# Fitting a nanobody to ribosomal protein L7ae

How can one binder satisfy both greasy and charged side chains? This site on the 50S ribosomal protein L7ae from Bacillota mixes leucines and aromatic rings, which favor burial, with arginine and lysines, which need water or polar partners.

The target sequence is: MNKVTNLIQLAYRAGKVAKGDSLLVSIQKSQAKLVLVSSLCGQNRMKKIQDKCTYYNVPYIVVEPSVLDDVSYKKMSAIAIVDSGFAKAIIEKMKG

The starting nanobody is: QVQLVESGGGLVQAGGSLRLSCAASGSIFSNDVMGWYRQAPGKQRELVAAIDDRDVTYYADSVKGRFTISRDNAKNTVYLQMNSLKPGDTAVYYCNLSWEERERIYSYWGQGTQVTVSS

Predicted complex (target, then binder):
Amino acid sequence: MNKVTNLIQLAYRAGKVAKGDSLLVSIQKSQAKLVLVSSLCGQNRMKKIQDKCTYYNVPYIVVEPSVLDDVSYKKMSAIAIVDSGFAKAIIEKMKG
Amino acid sequence: QVQLVESGGGLVQAGGSLRLSCAASGSIFSNDVMGWYRQAPGKQRELVAAIDDRDVTYYADSVKGRFTISRDNAKNTVYLQMNSLKPGDTAVYYCNLSWEERERIYSYWGQGTQVTVSS
């Protein structure tokens, strides 16, 4: 069984993830195809991300922290997937 | 600079098999990810399977158990073995080779190979 964390890890290694300071820019520039936000993300930051996603029509999912913890050594509270193939695949895995 | 050439597509009856190849010319790099995507007429391109240099893999649910992605690093080639083909697998298949190095993103696409599965 493929885990969604493997898929996110592959996207990260392929350079298909916007993170840190580039996250919001990726939403504004229509590069982001899916945003994943950790449930431990602060409420103010989560609201800012949600508002940007709504405005720019970018889908958004709140995930358990473990989903993002295995992607890299750096802690990430939110990431954007900038490849439509990976984004669709992740959404399908999350719904299943 | 890297160029990718897909081969192995064609016409096959449902239930048949095909093996796609994606050969990279130029310098191959460590820490890359190879993905097979497909696009049928009127549909969005979708990710079918992916593999990195450590053999971590992903398969779309629609192909899991039927398709196998693999790499031959000596030949700089990635394969997609497609078994038990269905008419819904009909599409142009593209390989993608991507990685990030020193915060630069490198991404290369092949020209695509047509797969047609007749009922």
């Amino acid at each position: 069984m493929n885990k969604v964390t493997n898929l996110i890890q592959l996207a990260y290694r392929a350079g298909k993830v916007a993170k840190g300071d580039s996250l919001l820019v990726s939403i504004q520039k229509s590069q982001a195809k899916l945003v994943l936000v950790s449930s431990l993300c602060g409420q103010n930051r989560m609201k800012k991300i949600q508002d940007k996603c709504t405005y720019y029509n970018v889908p958004y999912i709140v995930v358990e922290p473990s989903v993002l913890d295995d992607v890299s050594y750096k802690k990430m509270s939110a990431i954007a997937i900038v490849d439509s193939g990976f984004a669709k695949a992740i959404i399908e895995k999350m719904k299943g | 600079q890297v160029q990718l050439v897909e081969s192995g597509g064609g016409l096959v009856q449902a239930g048949g098999s095909l093996r796609l190849s994606c050969a990279a010319s130029g310098s191959i790099f460590s820490n890359d990810v190879m993905g097979w995507y497909r696009q049928a007429p009127g549909k969005q391109r979708e990710l079918v399977a992916a593999i990195d240099d450590r053999d971590v893999t992903y398969y779309a649910d629609s192909v899991k158990g039927r398709f196998t992605i693999s790499r031959d690093n000596a030949k700089n080639t990635v394969y997609l073995q497609m078994n038990s083909l269905k008419p819904g697998d009909t599409a142009v298949y593209y390989c993608n080779l991507s990685w990030e190095e020193r915060e630069r993103i490198y991404s290369y696409w092949g020209q695509g190979t047509q797969v047609t599965v007749s009922s």

Numbering runs sequentially along each chain, without an antibody scheme. All structures and binding effects here are computed rather than measured, and may be mistaken. Each mutant is built on and compared with the template, the best design so far.

## CDR2 and CDR3 along the target's helices

What happens to the starting design with Y58T/I105H?

Result: It ranks far lower. In the template, binder Y58 in CDR2 lies against target N2, L7, A89 and K93, while I105 in CDR3 touches target G15. The mutant has no reliable pose, so neither substitution can be singled out.

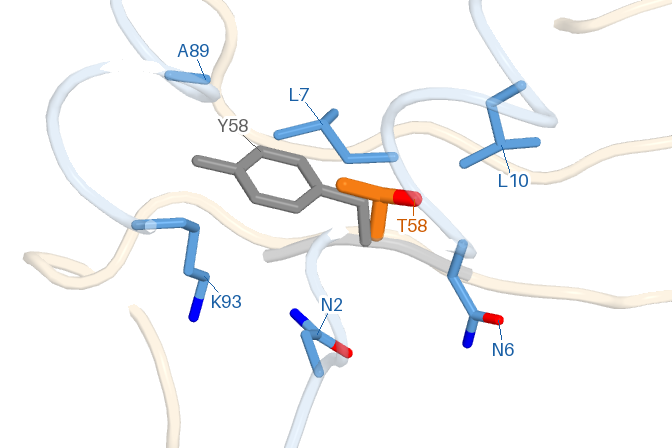
Y58T, laid onto the earlier pose near target L7, A89 and K93, with the old side chain gray, the new one orange and target residues blue. Dashes in these pictures mark polar contacts in a single prediction; the text follows the consensus of the predictions, so the two can differ.

How does S98A, in CDR3, fare?

Result: It is a predicted gain, and A98 enters the template. Both serine and alanine rest against target A14. Removing the hydroxyl probably suits this small nonpolar neighbor, which offers no side-chain hydrogen bond.

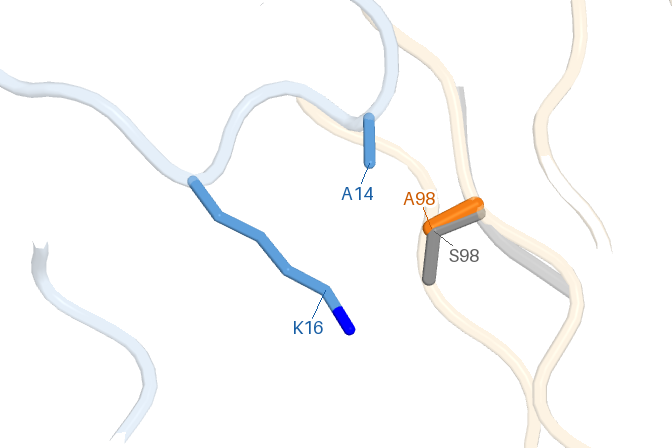
S98A beside target A14 and K16.

What about W99Q/S107H, both in CDR3?

Result: The pair ranks better and is carried forward. Binder W99 only grazes target R13, A14 and G15, and Q99 makes no lasting contact. H107, unlike the serine, hydrogen-bonds to the backbone of target A14. As the pose shifts, binder R54 gains a hydrogen bond to target Q9, while framework Y37 lets go of target D83. Either substitution could be responsible.

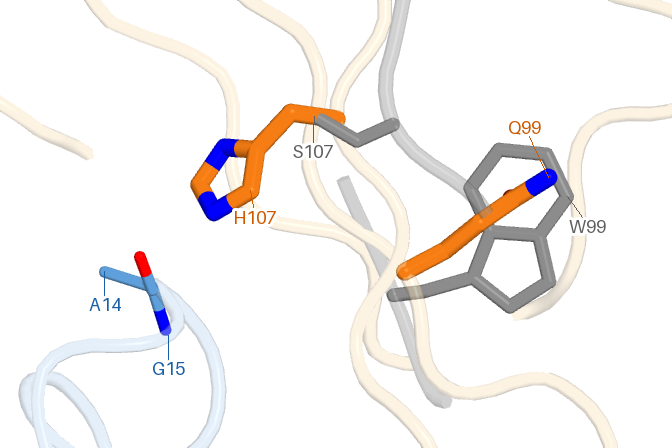
W99Q/S107H near target A14 and G15, with the old binder laid onto the new pose.

What does E100L/H107F do in the same loop?

Result: The predicted loss is large. Binder E100 hydrogen-bonds to target Y12, which leucine merely brushes. F107 lies against target A14 and G15 but cannot make histidine's backbone bond. Nonpolar contact seems a poor exchange for these polar links.

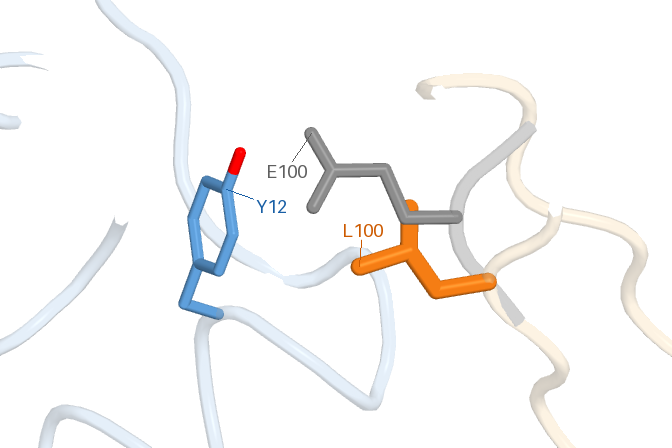
E100L beside target Y12.

## CDR1 and the patch around target F86

How does F29L/Y58F compare?

Result: It ranks about level, so the template stays. Binder position 29 in CDR1 has no stable target contact with either side chain. F58 keeps tyrosine's packing on target G85 and F86 but loses L7.

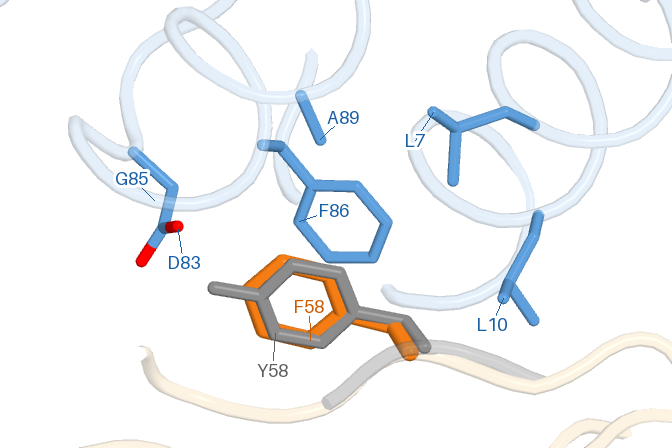
Y58F among target L7, G85 and F86.

And D32N/Y58F?

Result: This pair is predicted to be harmless, without improving the template. Neither D32 nor N32 in CDR1 engages the target steadily, so the lost charge seems unimportant. Binder F58 again covers target G85 and F86.

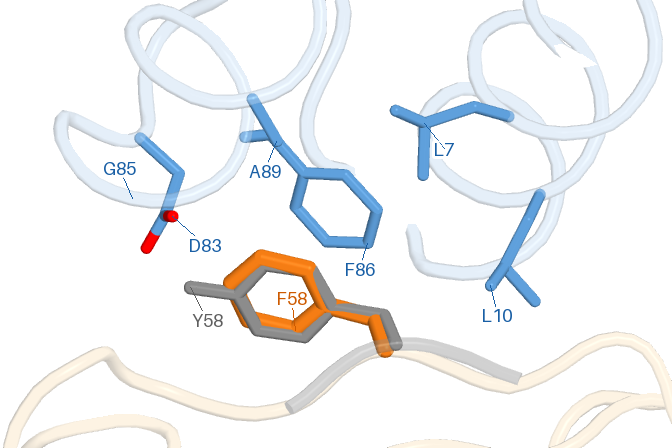
Y58F near target G85, F86 and A89.

## Around target L10 and R13

What follows from D52W/E103L?

Result: The mutant underperforms badly in silico. Two salt bridges disappear: CDR2's D52 with target R13, and CDR3's E103 with target K74. In a different pose, W52 meets target L7 and L10, and L103 meets target S66. Added bulk, lost charge pairing or both may be to blame.

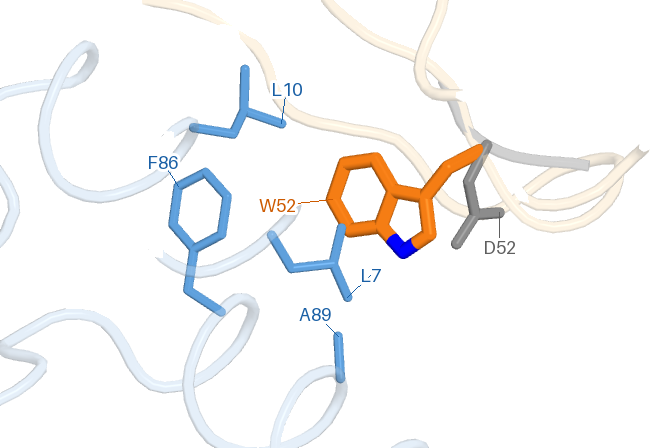
D52W near target L7, L10 and F86, with the old binder laid onto the new pose.

Where does N31E/I105Q land?

Result: It ranks worse. Binder E31 and D53 both gain salt bridges to target R13. Q105 hydrogen-bonds to the backbone of target Y12 and G15, replacing isoleucine's packing on Y12, R13 and G15, while binder V33 and A98 lose contact with target A14. The new polar links apparently do not repay the lost packing.

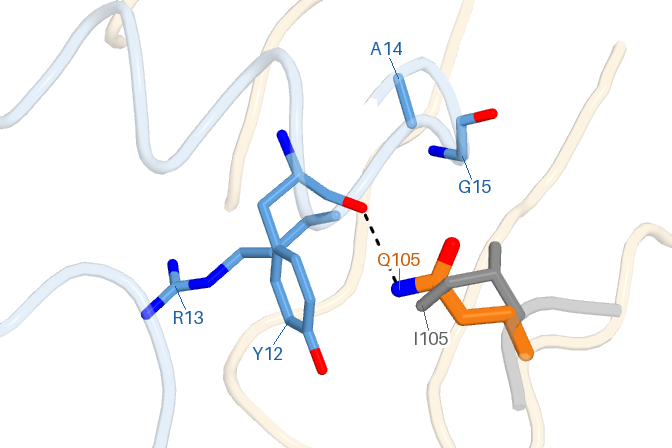
I105Q beside target Y12, R13 and G15.

What is the effect of D52W/A98T?

Result: It ranks far lower, with no dependable pose. Binder D52's salt bridge to target R13 becomes impossible, and a branched side chain replaces the alanine next to target A14. Crowding is plausible at either position, but neither is tested alone.

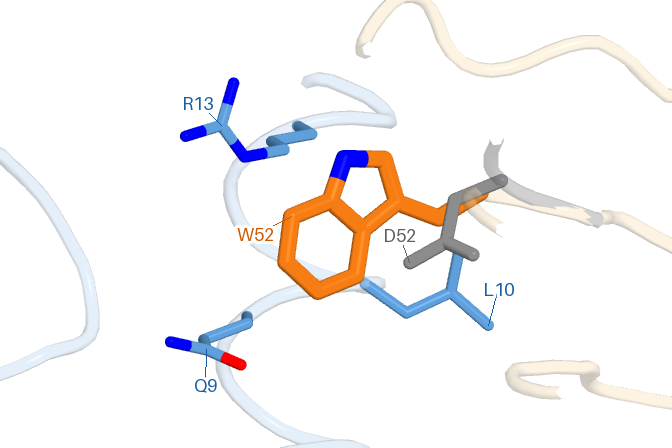
D52W beside target Q9, L10 and R13.

## The CDR2 face and its neighbors

How does V56I/Y58V fare?

Result: The ranking hardly moves, and the template is unchanged. Binder I56 keeps target N6 but loses L10, while V58 packs against target L7, L10 and F86. In this pairing, position 58 manages without a ring, perhaps because valine still covers the nonpolar patch.

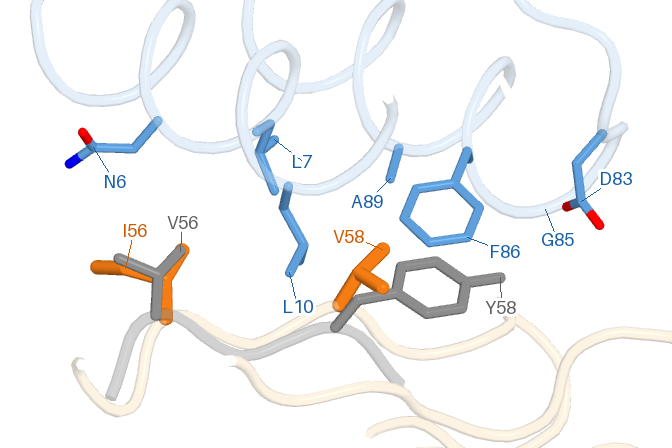
V56I/Y58V near target N6, L7, L10 and F86.

What about V56L/H107I?

Result: It is predicted to be very harmful. Binder L56 retains valine's contacts with target N6 and L10, but I107 touches target K16 instead of bonding to A14's backbone. The pose shifts, restoring binder Y37's link to target D83 and breaking R54's to Q9. Both mutants lacking H107's hydrogen bond fall sharply, suggesting that it matters, though each carries a second substitution.

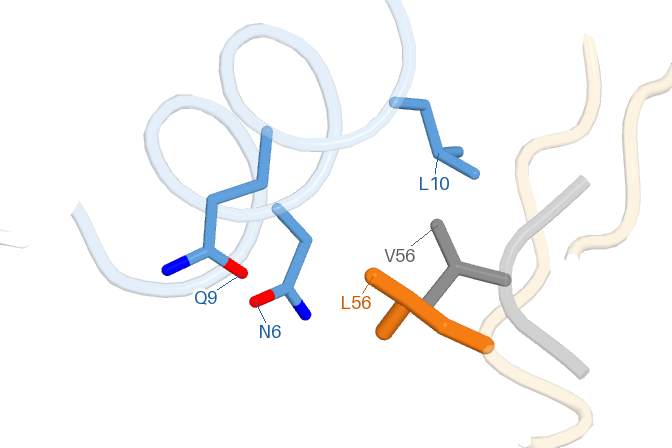
V56L beside target N6, Q9 and L10.

What does Y58F do alone?

Result: It leaves the ranking essentially unchanged and is not adopted. The binder's ring still sits on target G85 and F86, though no longer on L7. The hydroxyl appears dispensable in this template.

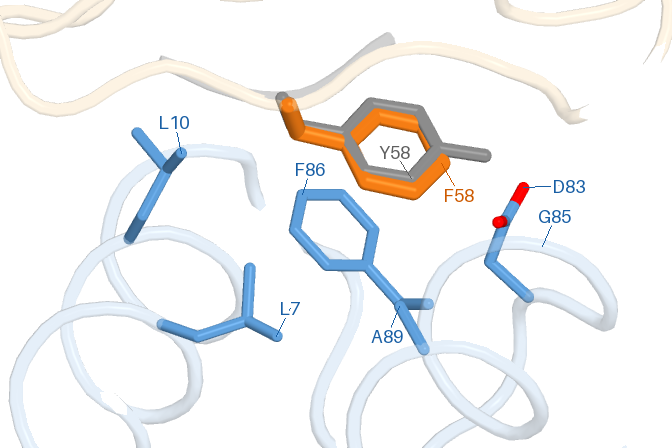
Y58F alone, near target L7, G85 and F86.

How does the charge reversal R54D compare?

Result: It is a predicted loss. Binder R54 sits near the like charge of target R13, but also hydrogen-bonds to target Q9. The shorter aspartate finds no steady partner, so the arginine's bond probably outweighs any repulsion.

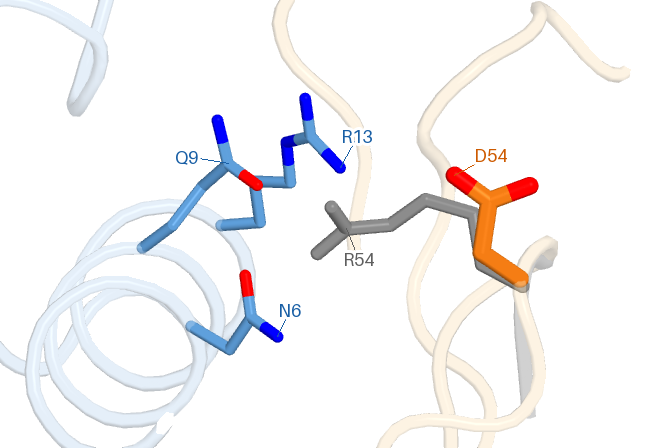
R54D near target N6, Q9 and R13.

What happens with N31D/Y58F?

Result: It ranks much the same, and the template stands. Binder N31 packs on target R13, whereas D31 only skims R13 and Y73. Binder D53 gains a salt bridge to R13, and F58 behaves as before. Extra negative charge here brings no evident benefit.

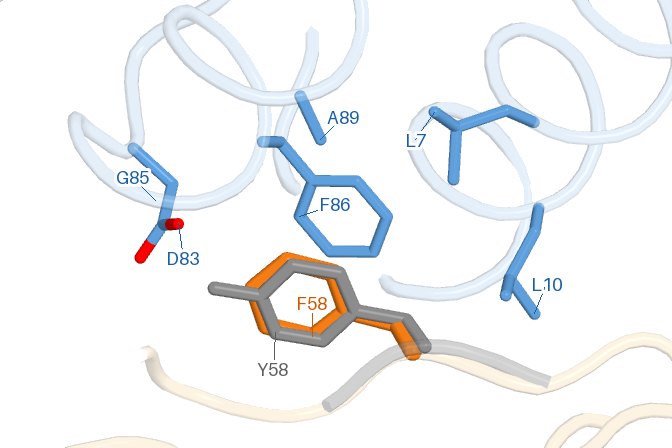
Y58F beside target G85, F86 and A89.

And R54K/A98Q?

Result: It ranks far worse, and no trustworthy pose emerges. Lysine keeps the charge of the binder arginine that bonds to target Q9, while glutamine is much larger than the alanine facing target A14. Together with the A98T mutant, this hints at limited room at position 98, without isolating the cause.

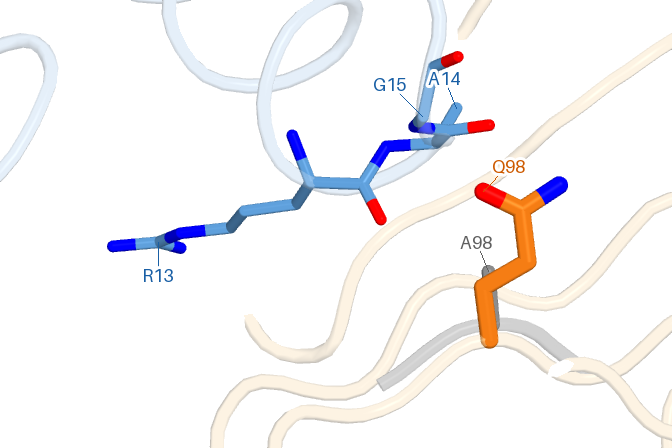
A98Q, laid onto the earlier pose near target R13, A14 and G15.

What does A50I/D52N do within CDR2?

Result: It outperforms the template in silico and replaces it. Binder A50 scarcely reaches target L10, whereas I50 packs against L10 and A14. N52 gives up the salt bridge to target R13, keeps L10, and hydrogen-bonds to target N6 and Q9. The pose shifts, and binder Y58 gains contact with target A89 and a hydrogen bond to F86's backbone. Fuller packing and well-matched amides may both contribute.

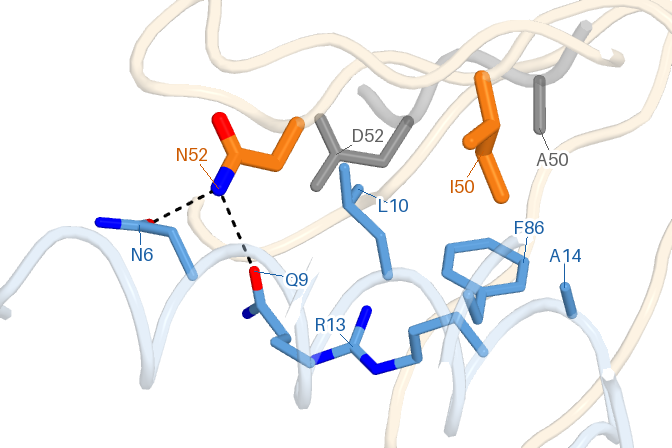
A50I/D52N among target N6, Q9, L10, R13 and A14.

How does N52S/Y58L fare on this template?

Result: It brings a large predicted loss. Binder S52 lacks the bonds to target N6 and Q9 and hardly touches L10. L58 retains only target F86, without the backbone bond. The pose shifts, and binder N31 and A98 lose their backbone hydrogen bonds to target R13. Both replacements may be too short to hold the arrangement.

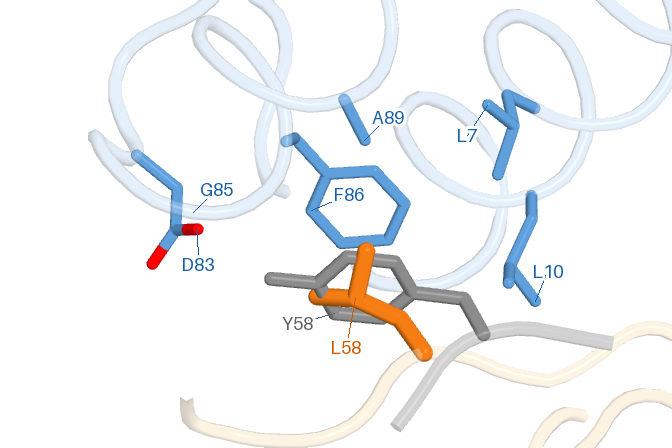
Y58L near target G85, F86 and A89.

What about D32E/Y58Q?

Result: It ranks much lower. Binder position 32 only grazes target R13, before and after. Q58 still touches target F86 and bonds to G85's backbone, but loses tyrosine's packing on G85 and A89 and its bond to F86. Reduced nonpolar cover is the likelier cause, though the substitution is not isolated.

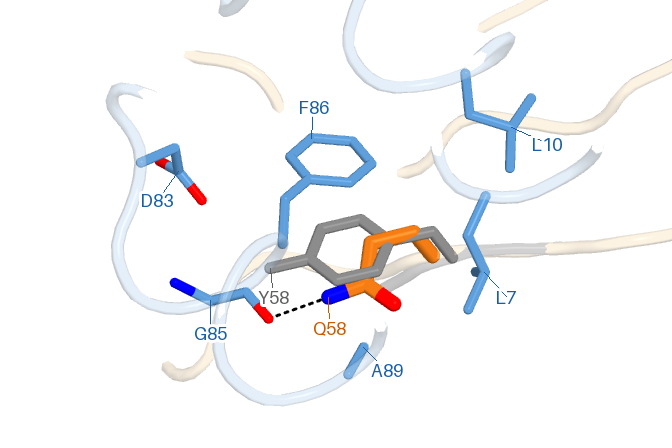
Y58Q beside target G85, F86 and A89.

## What this target wants

The best design carries A50I/D52N/S98A/W99Q/S107H. It ranks far above the start, and its interface is predicted with confidence.

Its sequence is: QVQLVESGGGLVQAGGSLRLSCAASGSIFSNDVMGWYRQAPGKQRELVAIINDRDVTYYADSVKGRFTISRDNAKNTVYLQMNSLKPGDTAVYYCNLAQEERERIYHYWGQGTQVTVSS

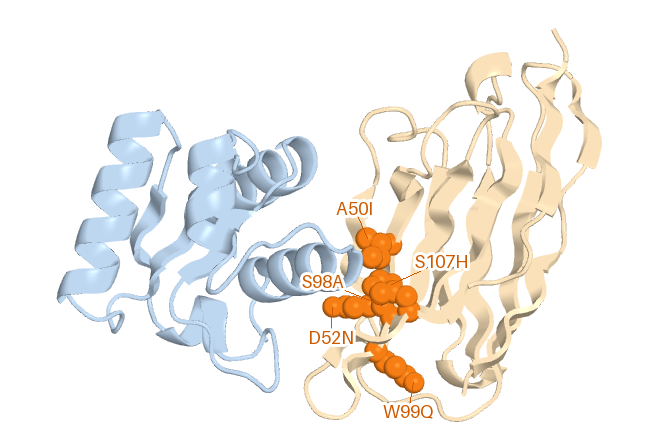
The final complex, with the target pale blue, the binder pale orange and the side chains that differ from the start as orange spheres.

The predictions favor nonpolar packing edged with hydrogen bonds. Binder V33 and I50 cover target L10, and I105 lies on target Y12 and R13. Position 98 does best as a small alanine. Position 58 suits a hydrophobic side chain against target F86: phenylalanine and valine are tolerated in an earlier pose, while the final tyrosine also bonds to the backbone.

At the edges, the models favor an amide at binder position 52 for target N6 and Q9, paired with I50, and histidine at 107, which finally bonds to target R13's backbone. Binder N31 and A98 hold R13 through their own backbones. E100 bonds to target S72 and Y73, and E103 rests on target K74.

The predictions argue against aspartate at binder position 54. From paired substitutions, they also caution against tryptophan at 52, larger residues at 98, polar replacements at 58 or 105, and nonpolar ones at 100, 103 or 107. Adding acidic side chains around target R13 yields no predicted gain in any mutant tried.